The target was the circadian clock protein KaiB from an Omnitrophica bacterium. Its site consisted of an exposed strand edge, the loops nearby and parts of the flanking helices, and the binder was a 94-residue minibinder.

Target sequence: MSTKTMDTTRFQLTLYIAGESSTSEVAVANLKKIEEAFGEEVSVQVLDIEADPEIAERDGINISPTLVRNQPLPVRKLIGDLSNHEKVIKFLKKE

Starting binder sequence: SARRVLDRFLRVLKGMSEELFKFLMKNLEDDFIQIEFEGDKVLVEQLKKNLEEVLEVVKKYEKEKGSSEKLKEMIKELKELIKEVEEEIKKENQ

Folding the sequences together gives this model.
Amino acid sequence: MSTKTMDTTRFQLTLYIAGESSTSEVAVANLKKIEEAFGEEVSVQVLDIEADPEIAERDGINISPTLVRNQPLPVRKLIGDLSNHEKVIKFLKKE
Amino acid sequence: SARRVLDRFLRVLKGMSEELFKFLMKNLEDDFIQIEFEGDKVLVEQLKKNLEEVLEVVKKYEKEKGSSEKLKEMIKELKELIKEVEEEIKKENQ
Repeated sequence: MSTKTMDTTRFQLTLYIAGESSTSEVAVANLKKIEEAFGEEVSVQVLDIEADPEIAERDGINISPTLVRNQPLPVRKLIGDLSNHEKVIKFLKKE
Repeated sequence: SARRVLDRFLRVLKGMSEELFKFLMKNLEDDFIQIEFEGDKVLVEQLKKNLEEVLEVVKKYEKEKGSSEKLKEMIKELKELIKEVEEEIKKENQ
């Protein structure tokens, strides 16, 4: 039996990658730096749509790497490798 | 609808070769494509900006790396999407 834990962190992010491509590796590395520089508590998960293709269908992800801000609403999406940390953080915190 | 334009835009991005996609990411102003929503609504002004920027980068790629039927079709589709998003913007302003 599995249980789903509700995450109540104000900022909740999911990064969708496809396998171990160089673009995926760069995005993961950048996300870690973005998390460290975020200045607030942020919940981060990384999902590999190549390892589990059902995730892409379930979550409506057409392209990788894609970073989704699940919380706060409304949902925001970024497509790219997240190289510009300052602009990514600014977009994620934009009201 | 603006959502149908977004879905078609995303399909264009998905159809890019790995080389073109990497070129795109290095040549975008922010180094990413942003997609914003207001409730269930796609923000059409941002979508238009995205489409215009991607079109210009794809044209730059074609100029630097050579044309193909795939690139020509992509450029045509991006131009069509810009036209459609401009129609959506006009609807929202009325």

All structures and outcomes here were model predictions, and experiments might show different effects on binding.

In the starting complex, a binder strand lay alongside a target strand, with backbone hydrogen bonds from binder Ile33 to target Ile79 and from binder Ile35 to target Lys77. Binder Gln34, between them, rested on target Phe91. The loops at either end brought binder Asp30, Asp31, Phe32, Glu36 and Phe37 against the target. From the binder's first helix, Leu13 touched target Ile63, while the second helix contributed Phe21, Met25 and a hydrogen bond from Lys22 to target Ser22.

Each variant was compared with its parent, the best design up to that point. Swaps always refer to binder residues.

Ile33→Asp gave a large predicted loss. In the parent, this strand residue had hydrogen-bonded through its backbone to target Ile79, but the variant could not be placed on the target with any confidence. Aspartate has the same backbone groups, yet it is a poor strand former and its charge is costly to bury. The swap may therefore have undermined the strand or the binder's fold, and it was discarded.

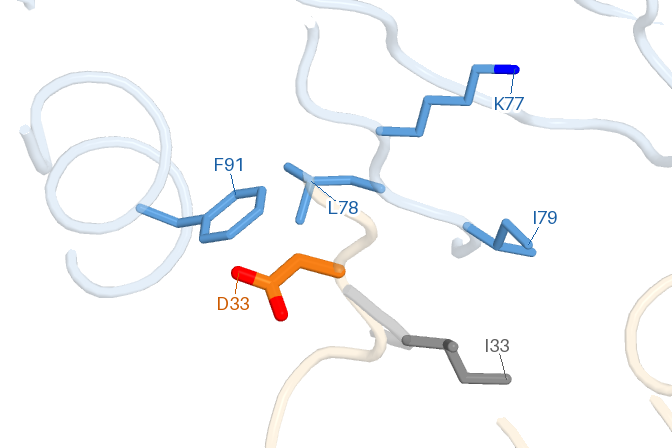
Ile33→Asp laid onto the parent's pose near target Lys77, Leu78, Ile79 and Phe91, with the old side chain in gray, the new one in orange and target residues in blue. Dashes in these pictures mark polar contacts in a single prediction; some don't hold up in repeat predictions, and the text doesn't count them.

Leu10→Met, in the first helix, left predicted binding essentially unchanged. Leucine had only grazed target Asn62 and Ile79, whereas the longer, more flexible methionine settled against Ile79. An added hydrophobic contact thus brought no evident benefit, and the parent kept its leucine.

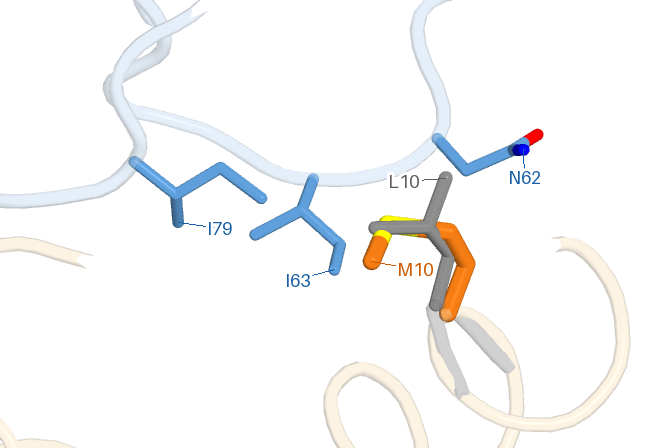
Leu10→Met with target Asn62, Ile63 and Ile79.

Phe32→Ile produced a predicted loss. From the loop just before the binder's strand, the phenyl ring had nestled among target Leu78, Lys87, Val88 and Phe91. Isoleucine retained only Leu78, and a new contact between binder Ile35 and target Ile79 did not make up the difference. Hydrophobic character alone was apparently insufficient without the reach and broad face of the ring, so Phe32 stayed.

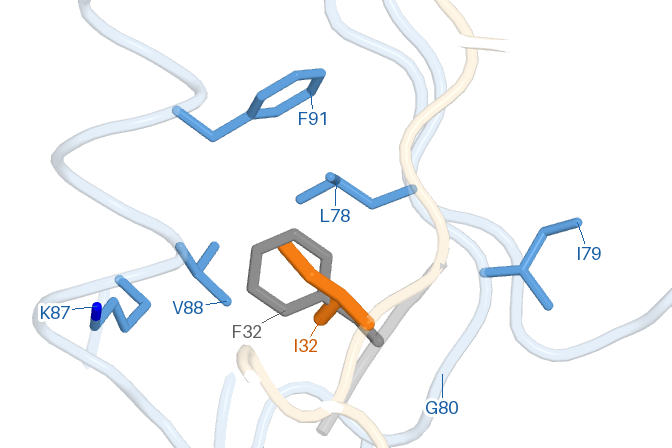
Phe32→Ile among target Leu78, Lys87, Val88 and Phe91.

With Glu36→Gln, in the loop after the strand, there was no appreciable predicted change. Glutamate had lain against target Phe91 and formed a salt bridge with target Lys94. Glutamine, similar in shape but neutral, preserved the Phe91 contact and gave up the bridge. Elsewhere, binder Leu10 gained contact with target Asn62, and binder Ile35 with target Ile79. Either the bridge was worth little in this parent or those contacts offset its removal. The swap was not adopted.

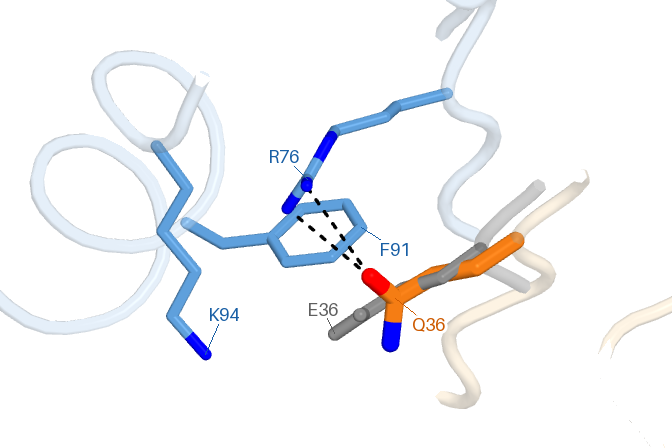
Glu36→Gln near target Arg76, Phe91 and Lys94.

A predicted loss followed Met25→Arg, in the second helix. Methionine had rested on target Gly80, and arginine kept that contact while adding a salt bridge to target Asp81. Glycine has no side chain, so a residue lying over it comes close to the backbone. A charged group may have been harder to accommodate there than a nonpolar one, and the new ion pair evidently did not compensate. Methionine remained.

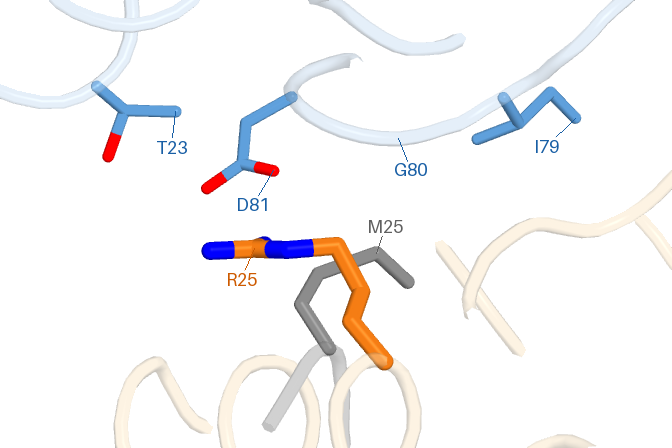
Met25→Arg beside target Ile79, Gly80 and Asp81.

Gln34→Ala brought a predicted gain. Both side chains contacted target Phe91 from the middle of the binder's strand, so a methyl group was enough to reach the ring. In the variant, binder Glu36 also formed a salt bridge with target Arg76. Trimming the long polar side chain plausibly relieved crowding and let the neighboring loop sit more favorably. This variant became the parent.

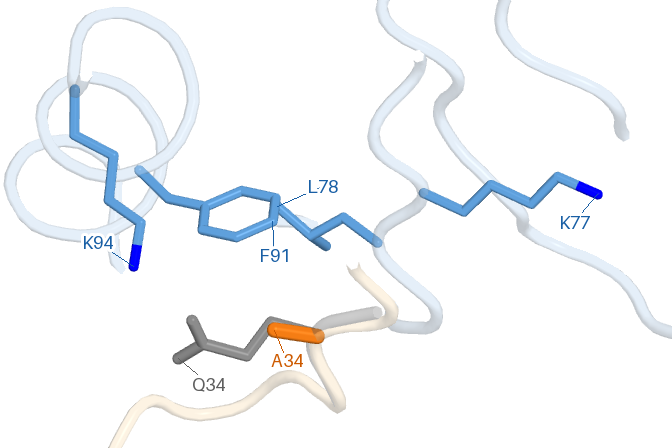
Gln34→Ala with target Lys77, Leu78, Phe91 and Lys94.

Ile35→Val resulted in a predicted loss. In the new parent, this strand isoleucine both hydrogen-bonded to the backbone of target Lys77 and leaned on target Ile79. Valine held the hydrogen bond but, being one carbon shorter, no longer reached Ile79. Since both residues favor strands, the missing hydrophobic contact was the likelier cause. Ile35 was retained.

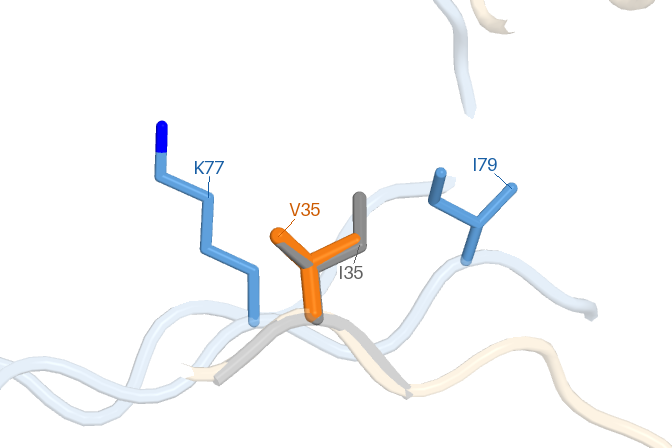
Ile35→Val next to target Lys77 and Ile79.

Phe32→Ile, now made in the parent carrying Ala34, led to a large predicted loss. Once again isoleucine touched target Leu78 and lost the ring's contacts with Lys87, Val88 and Phe91. This time the salt bridge from binder Glu36 to target Arg76 also disappeared. That suggested the ring helped to position the whole segment, with effects extending to the far end of the strand. The swap was rejected.

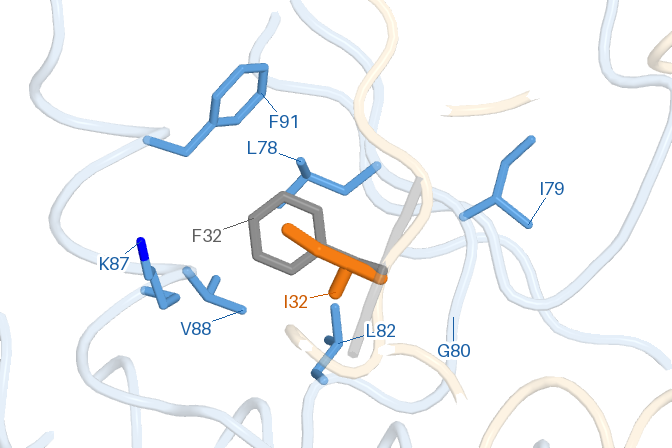
Phe32→Ile in the Ala34 background, with target Leu78, Lys87, Val88 and Phe91.

For Phe32→Ser, the outcome was a predicted loss. The small polar side chain kept only target Leu78 among the ring's partners, and neighboring binder Asp31 lost its contact with target Asn84. Like isoleucine, serine presumably left the space between the target's strand and helix underfilled, although the contacts did not clearly explain why it cost less in the same parent. Phenylalanine stayed in place.

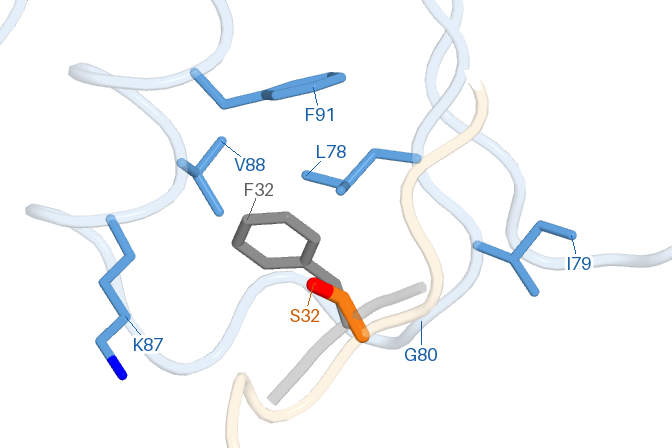
Phe32→Ser among target Leu78, Lys87, Val88 and Phe91.

Glu36→Leu came out as a predicted loss. Glutamate in this parent bridged to both target Arg76 and Lys94 while touching Phe91. Leucine lay against Arg76 and Phe91 but could not pair with either positive charge. Together with the glutamine result, this suggested a preference for a polar tip between the basic residues, although glutamine had been tested before the Arg76 bridge appeared. Glu36 was kept.

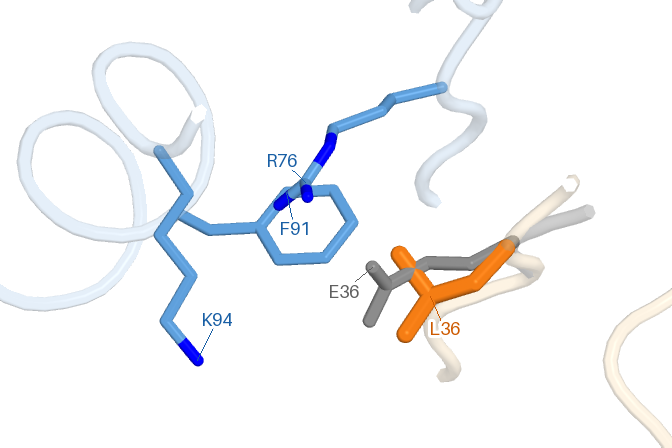
Glu36→Leu with target Arg76, Phe91 and Lys94.

Glu29→Pro made no real predicted difference. This loop position only brushed target Lys87, both before and after the swap. Proline removes the charge and restricts the backbone, so the loop appeared tolerant of both changes at this peripheral spot. The parent was unchanged.

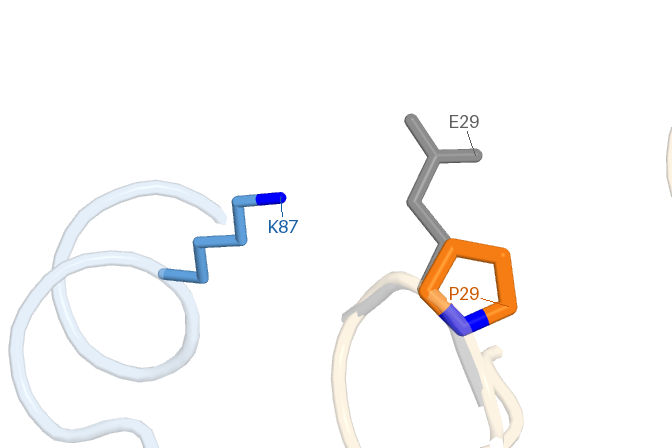
Glu29→Pro near target Lys87.

Phe21→Asn caused a large predicted loss. The ring had extended from the second helix onto target Pro65 and Ile79, whereas asparagine made no persistent contact with the target. Binder Glu36 gained some packing against target Arg76, to no apparent rescue. A short polar amide was probably unable to cover this nonpolar patch, and the variant was dropped.

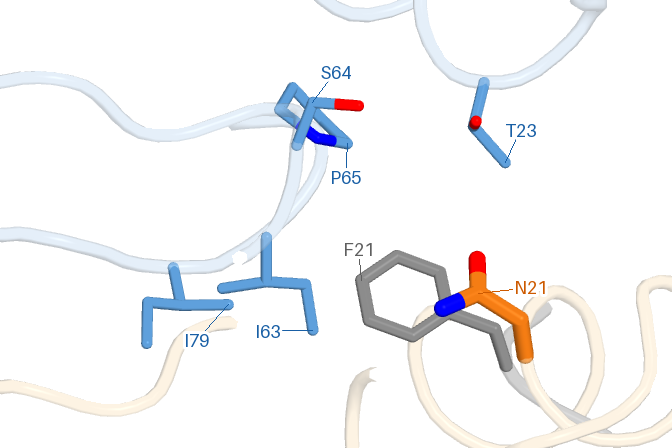
Phe21→Asn with target Ile63, Ser64, Pro65 and Ile79.

Arg3→Glu, near the start of the first helix, yielded a predicted gain. Neither residue made lasting contact with the target, so the interface contacts did not explain the result. A negative charge generally suits the amino-terminal end of a helix, and it might also have complemented the basic residues of the site from a distance, but both ideas remained conjecture. The swap joined Ala34 in the new parent.

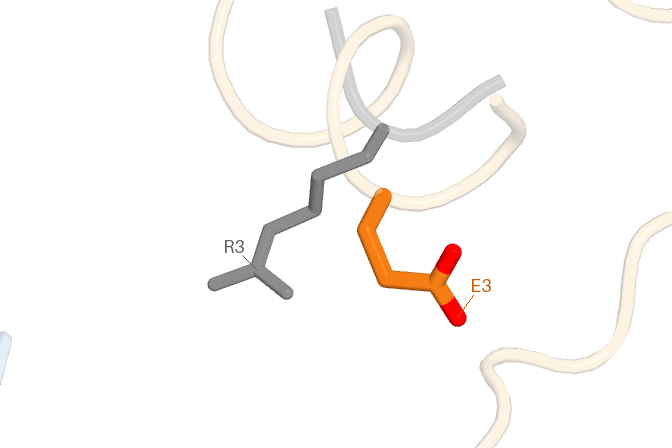
Arg3→Glu, with no target residue close enough to be drawn.

After Phe21→Tyr, predicted binding stayed about level. Where phenylalanine had sat firmly on target Pro65 and Ile79, tyrosine made only glancing contacts with these and with Ile63, Ser64 and Gly80. Binder Met25 meanwhile picked up target Ile79. Set against the asparagine result, this suggested that aromatic bulk mattered more than the exact contacts of the ring, with a neighbor perhaps compensating. Phe21 was retained.

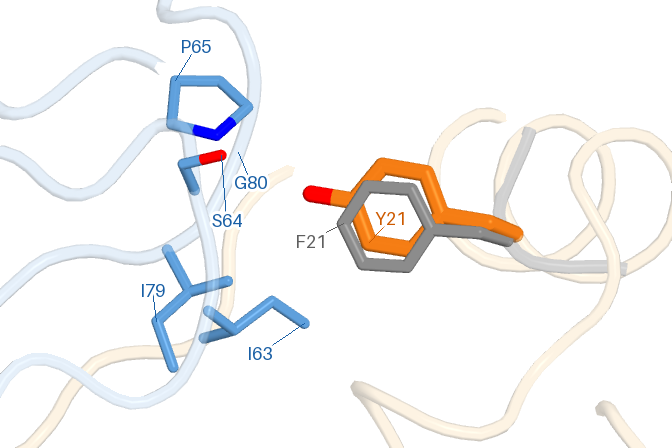
Phe21→Tyr near target Ile63, Ser64, Pro65, Ile79 and Gly80.

A large predicted loss came with Glu36→Gly. The salt bridges to target Arg76 and Lys94 and the contact with Phe91 all vanished, leaving only a faint touch on Arg76. Binder Leu10 also lost contact with target Asn62. Glutamine and leucine had at least continued to cover Phe91, so the heavier penalty probably reflected the removal of packing and polarity together, perhaps with a looser loop. The parent kept glutamate.

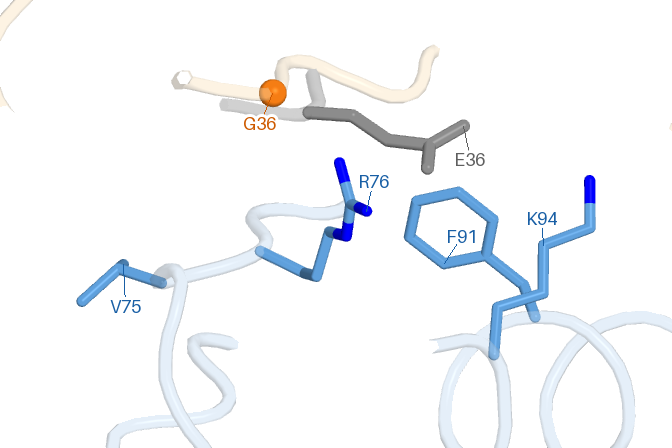
Glu36→Gly with target Val75, Arg76, Phe91 and Lys94.

Met25→Ile registered a predicted gain. Both residues lay on target Gly80, so no new partner accounted for it. Isoleucine is more compact and has fewer rotatable bonds, and it may have fitted this shallow surface with less loss of freedom. That reading also agreed with the earlier loss for long, flexible, charged arginine. The variant became the parent, now carrying Glu3, Ile25 and Ala34.

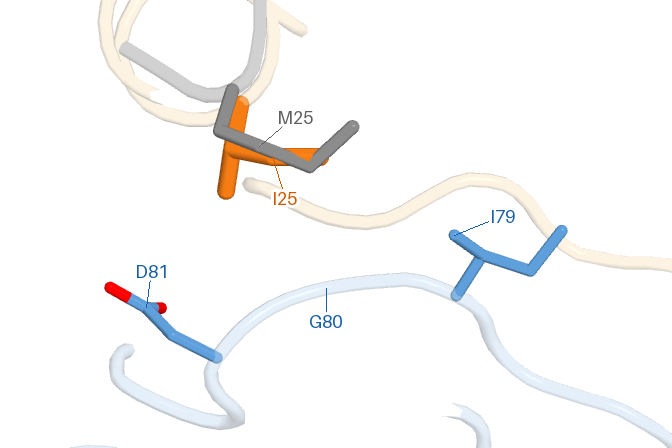
Met25→Ile beside target Ile79, Gly80 and Asp81.

Ala34→Met incurred a predicted loss. Methionine contacted target Phe91, just as alanine did, so its extra length found no additional partner. Alanine had now outperformed both a long polar residue and a long nonpolar one, which pointed to limited room between the strand and the target's ring. Ala34 stayed.

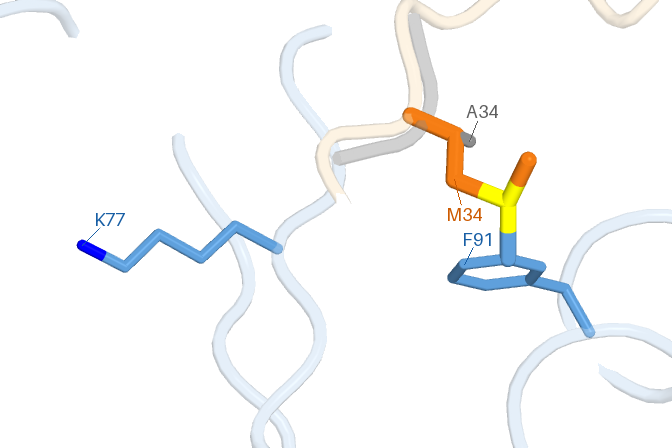
Ala34→Met with target Lys77 and Phe91.

Asp30→Glu was neutral in the predictions. Aspartate in this loop had both touched target Lys87 and formed a salt bridge with it. Glutamate, longer by one methylene, kept the contact without the bridge. The ion pair thus seemed to contribute little, as is common for exposed charges that water can solvate. The swap was not carried forward.

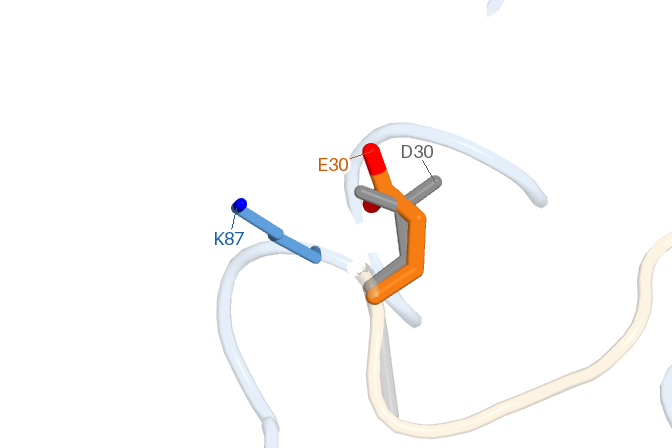
Asp30→Glu next to target Lys87.

The best design overall was Arg3→Glu + Met25→Ile + Gln34→Ala. It showed a large predicted gain over the starting binder, and its interface was modelled with confidence.

Final binder sequence: SAERVLDRFLRVLKGMSEELFKFLIKNLEDDFIAIEFEGDKVLVEQLKKNLEEVLEVVKKYEKEKGSSEKLKEMIKELKELIKEVEEEIKKENQ

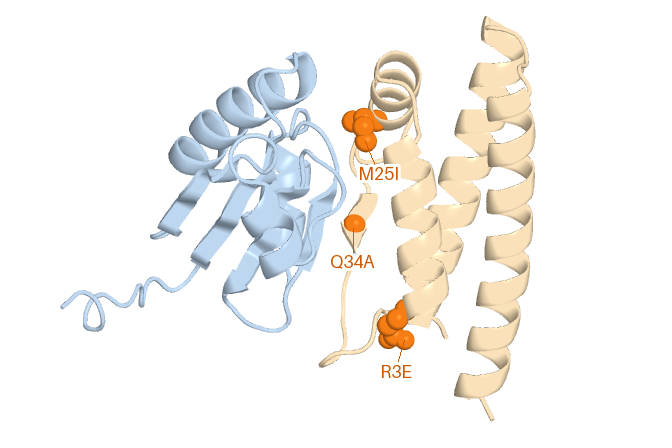
The whole final complex, with the target in pale blue, the binder in pale orange and the side chains that differ from the start as orange spheres.

Taken together, the predictions favored a binder that paired a strand with target Lys77 and Ile79 and supported it with closely fitting side chains. Isoleucine suited binder positions 33 and 35, where aspartate and the shorter valine, respectively, were disfavored. Position 34, facing target Phe91, did best with small alanine rather than a long side chain.

On either side of that strand, the predictions favored phenylalanine at binder position 32, filling the space among target Leu78, Lys87, Val88 and Phe91, and a long polar residue such as glutamate at position 36, near target Arg76 and Lys94. In the second helix, they favored an aromatic ring at position 21 near target Pro65 and Ile79, and compact, nonpolar isoleucine at position 25 over target Gly80. Away from the interface, glutamate was preferred to arginine at position 3, while positions 10, 29 and 30 tolerated the swaps tried.

The changes to avoid, according to these predictions, were replacing either aromatic ring with a smaller side chain, crowding position 34, putting leucine or glycine at position 36, and trading the nonpolar residue at position 25 for a charged one, even when it made a salt bridge.